# Shaping an antibody against a clostridial ACT domain protein

The target, an ACT domain-containing protein from Clostridia: MDINLYANLNQGIDSFLRVATTLRRKEITIKSISMITDNYKNTGMRLTIDEEETSVQEVINYMNKLYDVRDIEAQ

The starting antibody Fv: VH: QVQLVQSGAEVKKPGASVKVSCKAFGYTFTRHFLHWVRQAPGQGLEWVGWIDPSDGDTNYAQKFQGRVTMTRDTSISTAYMELSRLRSDDTAVYYCARDYSSDDKQIIWGQGTMVTVSS VL: DIQMTQSPSSVSASVGDRVTIACRASESVGSFLNWYQQRPGKAPQLLIYAASNLASGVPSRFSGSGSGTDFTLTINSLQPEDFATYYCQQFYFGPYTFGGGTKLEIK

Predicted structure:
Amino acid sequence: MDINLYANLNQGIDSFLRVATTLRRKEITIKSISMITDNYKNTGMRLTIDEEETSVQEVINYMNKLYDVRDIEAQ
Amino acid sequence: QVQLVQSGAEVKKPGASVKVSCKAFGYTFTRHFLHWVRQAPGQGLEWVGWIDPSDGDTNYAQKFQGRVTMTRDTSISTAYMELSRLRSDDTAVYYCARDYSSDDKQIIWGQGTMVTVSS
Amino acid sequence: DIQMTQSPSSVSASVGDRVTIACRASESVGSFLNWYQQRPGKAPQLLIYAASNLASGVPSRFSGSGSGTDFTLTINSLQPEDFATYYCQQFYFGPYTFGGGTKLEIK
Repeated sequence: MDINLYANLNQGIDSFLRVATTLRRKEITIKSISMITDNYKNTGMRLTIDEEETSVQEVINYMNKLYDVRDIEAQ
Repeated sequence: QVQLVQSGAEVKKPGASVKVSCKAFGYTFTRHFLHWVRQAPGQGLEWVGWIDPSDGDTNYAQKFQGRVTMTRDTSISTAYMELSRLRSDDTAVYYCARDYSSDDKQIIWGQGTMVTVSS
Repeated sequence: DIQMTQSPSSVSASVGDRVTIACRASESVGSFLNWYQQRPGKAPQLLIYAASNLASGVPSRFSGSGSGTDFTLTINSLQPEDFATYYCQQFYFGPYTFGGGTKLEIK
């Protein structure tokens, strides 16, 4: 089952890379990950995981370790 | 199978410290966060914090910040919670709990450790 | 901190009844909410993971629903072994706070 997560990133691409690096280091299976920066300052991240491989709580825990990731939502 | 086994009951005086252990069996200790949750007699559940056993990183509820220390020893698959400057309202059963895992679709709880703080 | 409010604090019902228990978060937690059952003298046990997913080994008479701030646990066809206290917990943002609990008594 695919779970889609969205989060706001406080430090743009640096935050995105920090999330991606953290998930990679923790060997989280990612089906897709993307970054969207709007017209000026607001940067969002979309992440797709297969919950049969990785629990959503595990991902939430790692994102909560990161000071520059906010407003995590499932879709 | 998958199991968390905690240390035995403790009786302490106000101002002392207590250290509760939680030994993991049947899963890879370093792959899942471990949480500490307490329950005062007749009361609800209160989250104390988590530890990531892979690197020892921790997160504590603000009310315990400065008094709680969570550690682990990966060589014996054991986590510890130490609470200092104990007071009577710290009297509670302290549980460790392993995060939800896709492998077993469960959260695994230890049996609980009663800590009694009394003069 | 995100406050979790459960209602009712207690309920009495008969075997075979349908029971619903509510949990409200002070701010949106998405679907990142668990339900637990705690029998007297025992550790809690997971019933529902992430709002609506039954944990392994949980009878299908249990179900969860909701998202955002309002969540419901439903027990269909209440059984004697369902006498317990039920807790919700958000795992959206630390601290991972619990609701105050709902004690279910069976008559």

The antibody sits along a target helix running from V56 to K65. Its heavy chain (HC) brings aspartates to target K26 and K65 and reaches the acidic loop around E52. Its light chain (LC) lays aromatic rings on a hydrophobic patch formed by target L5, V56, I60 and I72.

Antibody residues carry an HC or LC prefix, and unprefixed residues belong to the target. Numbering is sequential along each chain. All structures and binding effects here are computed, and none has been measured.

## The light chain's footprint

Problem: What does the framework substitution LC Y49L do?

Solution: It is predicted to impair binding. The tyrosine rests against V56 and hydrogen bonds to E51 and the backbone of V56 and Q57. Leucine's side chain cannot make such bonds, which may contribute, but the mutant has no reliable binding pose to inspect.

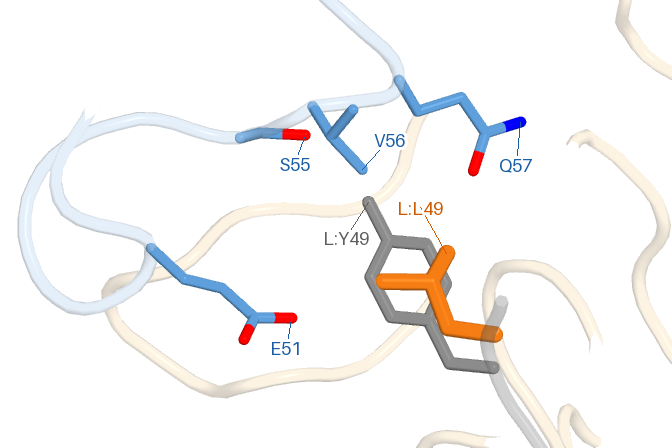
LC Y49L near target E51, S55, V56 and Q57, with the old side chain gray, the new one orange and target residues blue. In every panel, a dashed line is a polar contact in that particular model; only those that persist from model to model count as bonds in the text.

Problem: How does HC R31E/LC Y92D fare?

Solution: The pair is predicted to be harmful. HC R31 only grazes E27 and E58, while LC Y92 lies against D71 and I72. Both substitutions put acids near target acids, so repulsion is plausible, though the mutant's placement is uncertain and neither can be blamed alone.

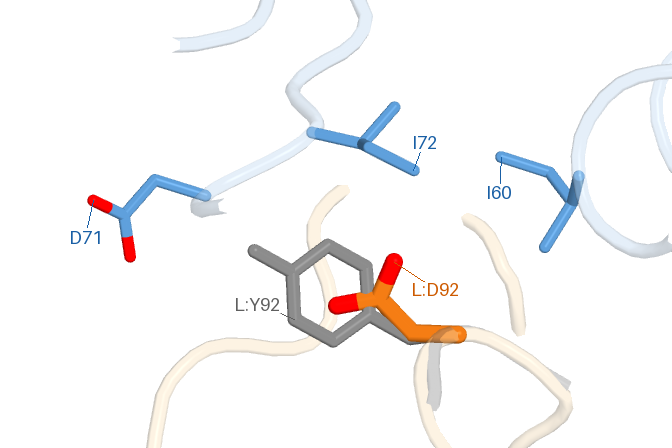
LC Y92D, laid onto the earlier pose, beside target I60, D71 and I72.

Problem: What about LC F93Q, in CDR-L3?

Solution: This is predicted to impair binding. The phenylalanine merely brushes N64, yet with glutamine the complex cannot be modelled confidently. The contacts do not explain why.

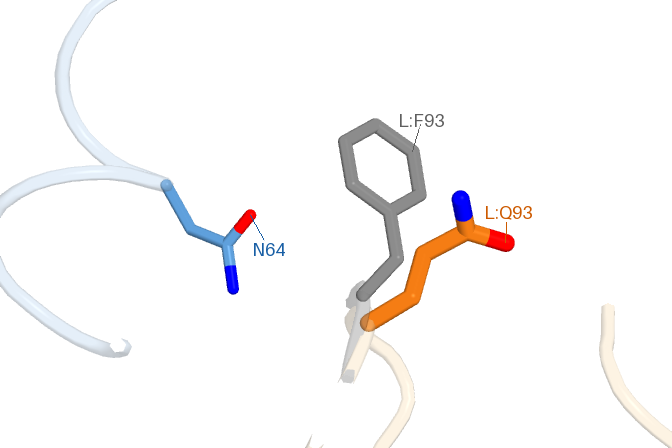
LC F93Q beside target N64.

Problem: Does LC G30S, in CDR-L1, make a difference?

Solution: It is predicted to improve binding, giving the best design so far. Glycine has no lasting target contact, whereas serine nestles against E73 and hydrogen bonds to the A74 backbone. A small hydroxyl seems well suited to this loop's exposed backbone, even though a few hydrogen bonds disappear elsewhere.

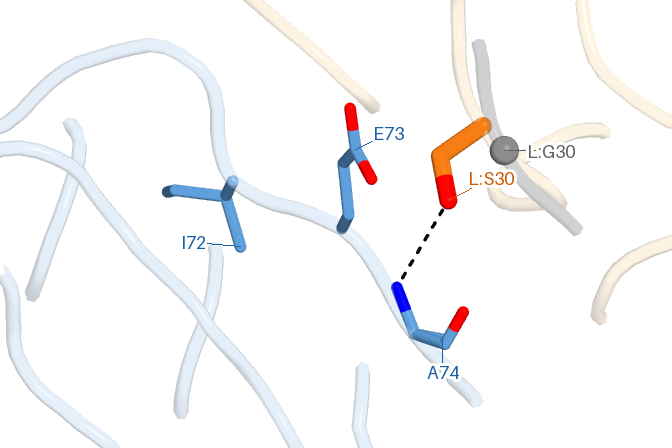
LC G30S with target I72, E73 and A74.

Problem: What follows from LC S30W/LC Y96F?

Solution: The combination is predicted to be harmful and is dropped. Tryptophan covers E73 and A74, bonding to the backbone of I72 instead of A74, while neighbouring LC aromatics lose some packing. In CDR-L3, removing the LC Y96 hydroxyl removes a hydrogen bond to N61. Crowding, the missing bond or both could be responsible.

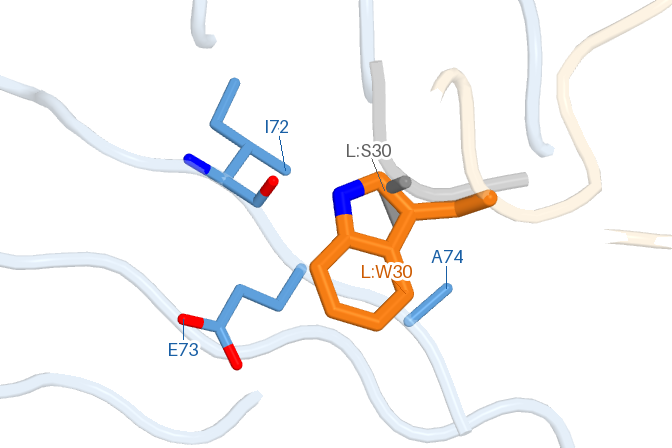
LC S30W against target I72, E73 and A74.

## The acidic loop and the lysine pair

Problem: How does HC D103K/LC Y49Q compare?

Solution: Together they are predicted to be helpful, and both are kept. HC position 103, in CDR-H3, has no steady contact with either side chain. The glutamine gives up tyrosine's bonds to the V56 and Q57 backbone and only skims E51 and Q57. Direct contacts do not explain the gain, though swapping negative for positive charge may suit the target's acidic loop.

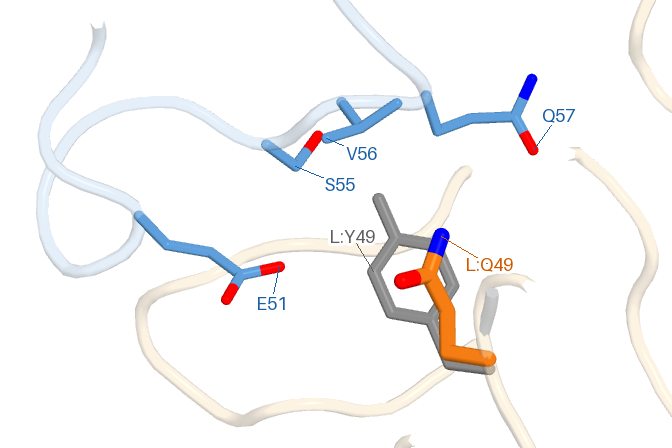
LC Y49Q near target E51, S55, V56 and Q57.

Problem: What happens with HC D57Q, in CDR-H2?

Solution: The substitution is predicted to impair binding. Glutamine still touches K65, but a hydrogen bond replaces aspartate's salt bridge. This suggests the lysine prefers a charged partner, and the aspartate stays.

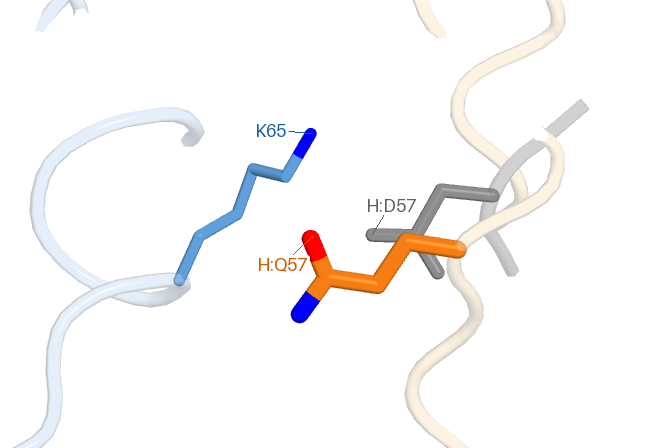
HC D57Q beside target K65.

## The central helix and its flanks

Problem: What is the effect of HC F33N/LC F93S?

Solution: This mutant is predicted to improve binding and becomes the best design so far. In CDR-H1, phenylalanine's packing against N61 and Y62 gives way to an asparagine hydrogen bond with Y62. HC W50 now reaches both residues, perhaps using the vacated space. HC D57 gains a salt bridge to K26, while HC D52 and HC D55 lose theirs to K65. LC position 93 still only brushes N64, but the two substitutions' contributions cannot be separated.

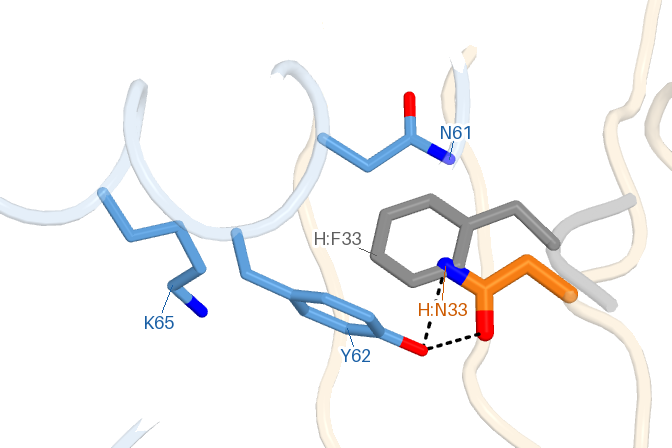
HC F33N among target N61, Y62 and K65.

Problem: Where does LC S30Y lead?

Solution: It is predicted to be very harmful. Tyrosine lies against E73 and A74 but loses serine's hydrogen bonds to both. As the tryptophan mutant also hints, extra bulk appears a poor exchange for a compact polar fit.

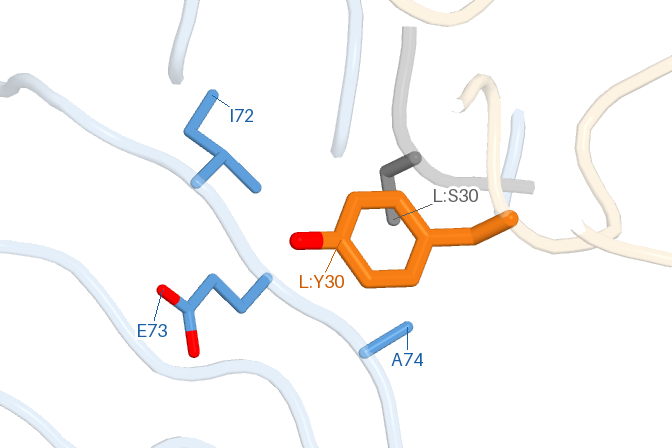
LC S30Y with target I72, E73 and A74.

Problem: How does CDR-L3 respond to LC F91H/LC S93Q?

Solution: The pair is predicted to impair binding severely. LC F91 sits on V56, Q57 and I60, but the mutant shifts its pose, leaving histidine faintly touching R18 and Y67 and glutamine without a regular partner. A more polar ring may fit the hydrophobic patch badly, although glutamine at LC position 93 was also unfavorable earlier.

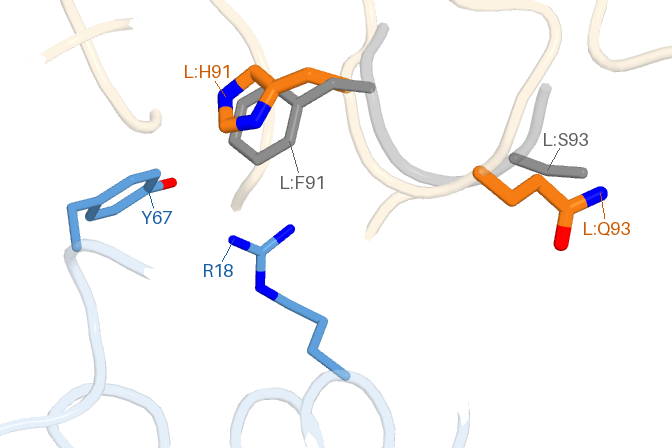
LC F91H/LC S93Q near target R18 and Y67, with the old binder laid onto the new pose.

Problem: What does HC D99Y do in CDR-H3?

Solution: It is predicted to be strongly harmful. Aspartate fits against Q57 and hydrogen bonds to N61, whereas the tyrosine mutant finds no convincing pose. The ring is probably too large for this polar spot against the helix.

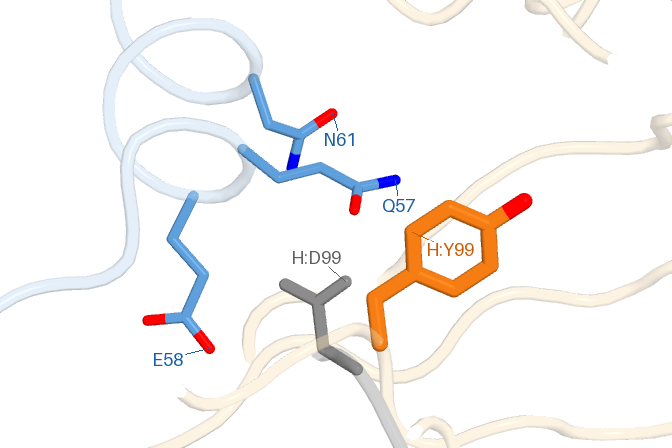
HC D99Y beside target Q57, E58 and N61.

Problem: And LC Y92S?

Solution: This is predicted to be harmless but brings no clear gain, so tyrosine stays. Serine loses the packing on I72 while keeping the hydrogen bond to N64. That bond comes from the antibody's backbone, which may explain why the ring is dispensable.

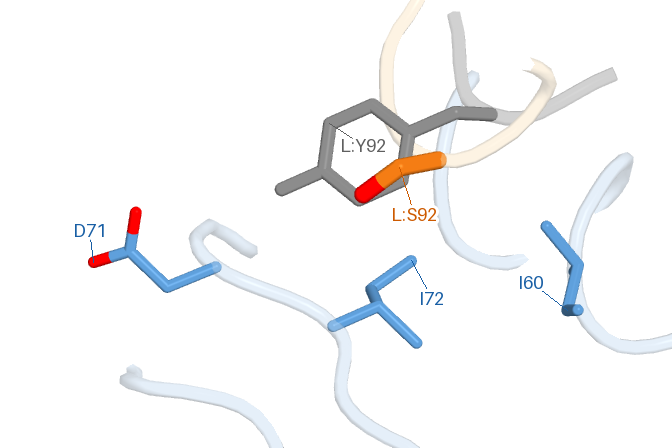
LC Y92S near target I60, D71 and I72.

Problem: What comes of HC W50Y/LC Y92V?

Solution: These substitutions are predicted to impair binding greatly. HC W50 spans N61, Y62 and K65. Tyrosine adds a bond to the N61 backbone but no longer covers Y62, which also loses its hydrogen bonds to HC N33 and HC D52. Valine, like serine, keeps the N64 bond and loses I72. That casts suspicion on the HC change, without clearing the branched valine.

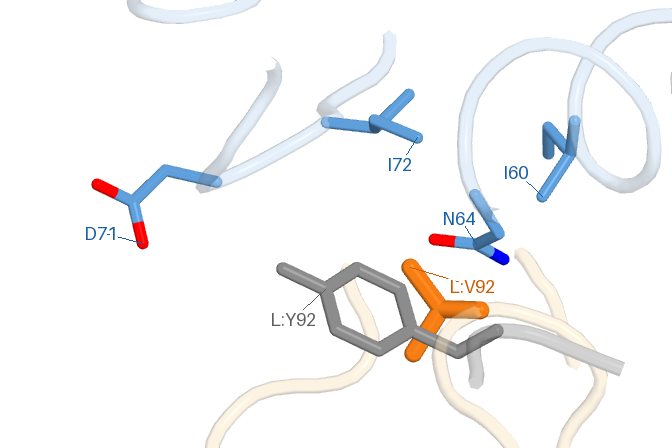
LC Y92V with target I60, N64, D71 and I72.

## The base of CDR-H3 and the aromatic contacts

Problem: Does HC I107V change anything?

Solution: It is predicted to be helpful and is carried forward. Neither side chain has a stable target contact, but LC N34 gains a hydrogen bond to Q57. The smaller residue may act indirectly, by letting the two chains settle differently.

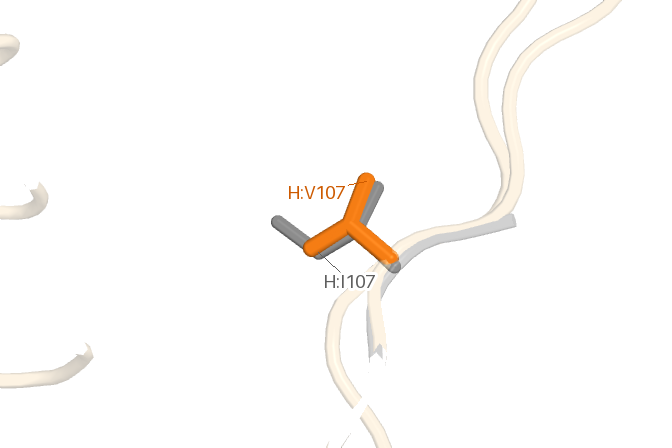
HC I107V, with no target residue close enough to draw.

Problem: How does CDR-L1 take LC S31V/LC F32I?

Solution: The pair is predicted to be highly harmful. LC S31 only grazes A74, but LC F32 touches L5, V56, I60, I72 and A74. Isoleucine may be unable to cover that patch as a flat ring does, though the mutant gives no dependable structure and neither change is tested alone.

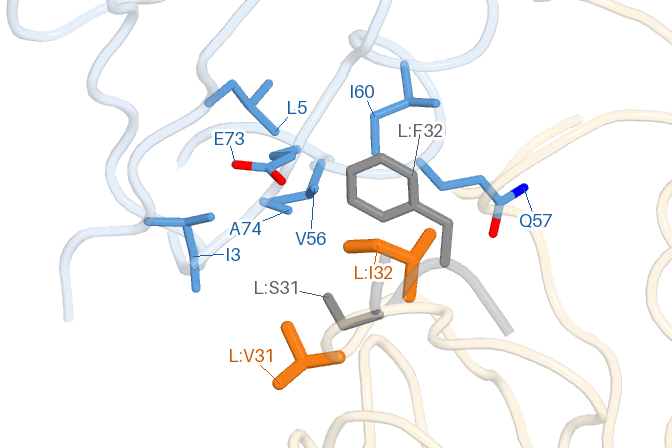
LC S31V/LC F32I by the target patch around L5, V56, I60 and A74.

Problem: What is the result of HC W50Q/LC S31Y?

Solution: It is predicted to impair binding sharply, and the mutant cannot be placed with confidence. Glutamine removes the broad ring over N61, Y62 and K65, while tyrosine adds bulk near A74. Either could account for the loss.

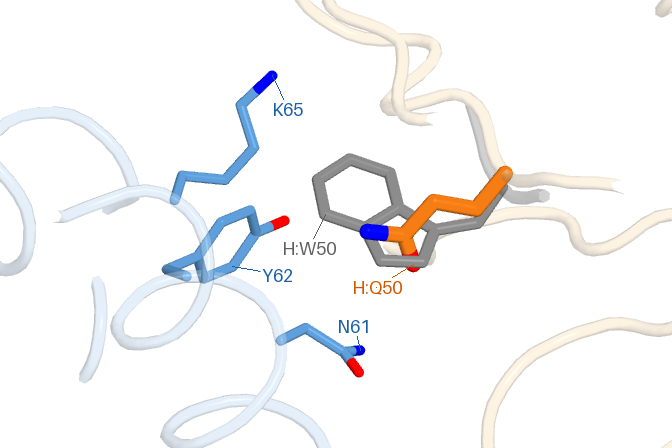
HC W50Q, laid onto the earlier pose, with target N61, Y62 and K65.

## The whole interface

The best design overall carries HC F33N/D103K/I107V and LC G30S/Y49Q/F93S. Together these are predicted to improve binding greatly over the start, with a confidently modelled interface.

Its sequence: VH: QVQLVQSGAEVKKPGASVKVSCKAFGYTFTRHNLHWVRQAPGQGLEWVGWIDPSDGDTNYAQKFQGRVTMTRDTSISTAYMELSRLRSDDTAVYYCARDYSSKDKQVIWGQGTMVTVSS VL: DIQMTQSPSSVSASVGDRVTIACRASESVSSFLNWYQQRPGKAPQLLIQAASNLASGVPSRFSGSGSGTDFTLTINSLQPEDFATYYCQQFYSGPYTFGGGTKLEIK

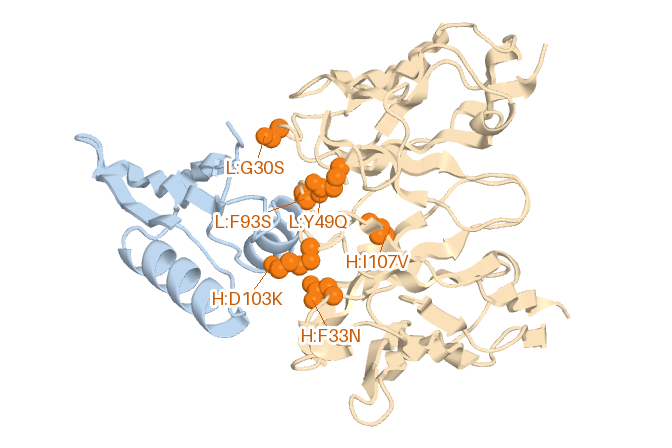
The final complex, with the target pale blue, the antibody pale orange and side chains that differ from the start as orange spheres.

The predictions favor broad aromatic side chains in two places: LC F32 and LC F91 on the hydrophobic patch around target V56 and I60, and HC W50 across N61, Y62 and K65. They also favor acids at HC positions 52, 55 and 57, facing target K26 and K65.

Around these, the preferred contacts are polar. Compact side chains pair HC D99 with N61, HC N33 with Y62, and LC S30 with E73 and A74, while the LC Y96 hydroxyl reaches N61 and N64. LC position 92 bonds through its backbone and accepts serine as well as tyrosine.

The same predictions argue against large rings at LC position 30 or HC position 99, against neutralizing HC D57, and against leucine at LC position 49 or glutamine at LC position 93. Shrinking the central aromatics or placing acids opposite target acids also looks unfavorable, though that evidence comes from paired substitutions.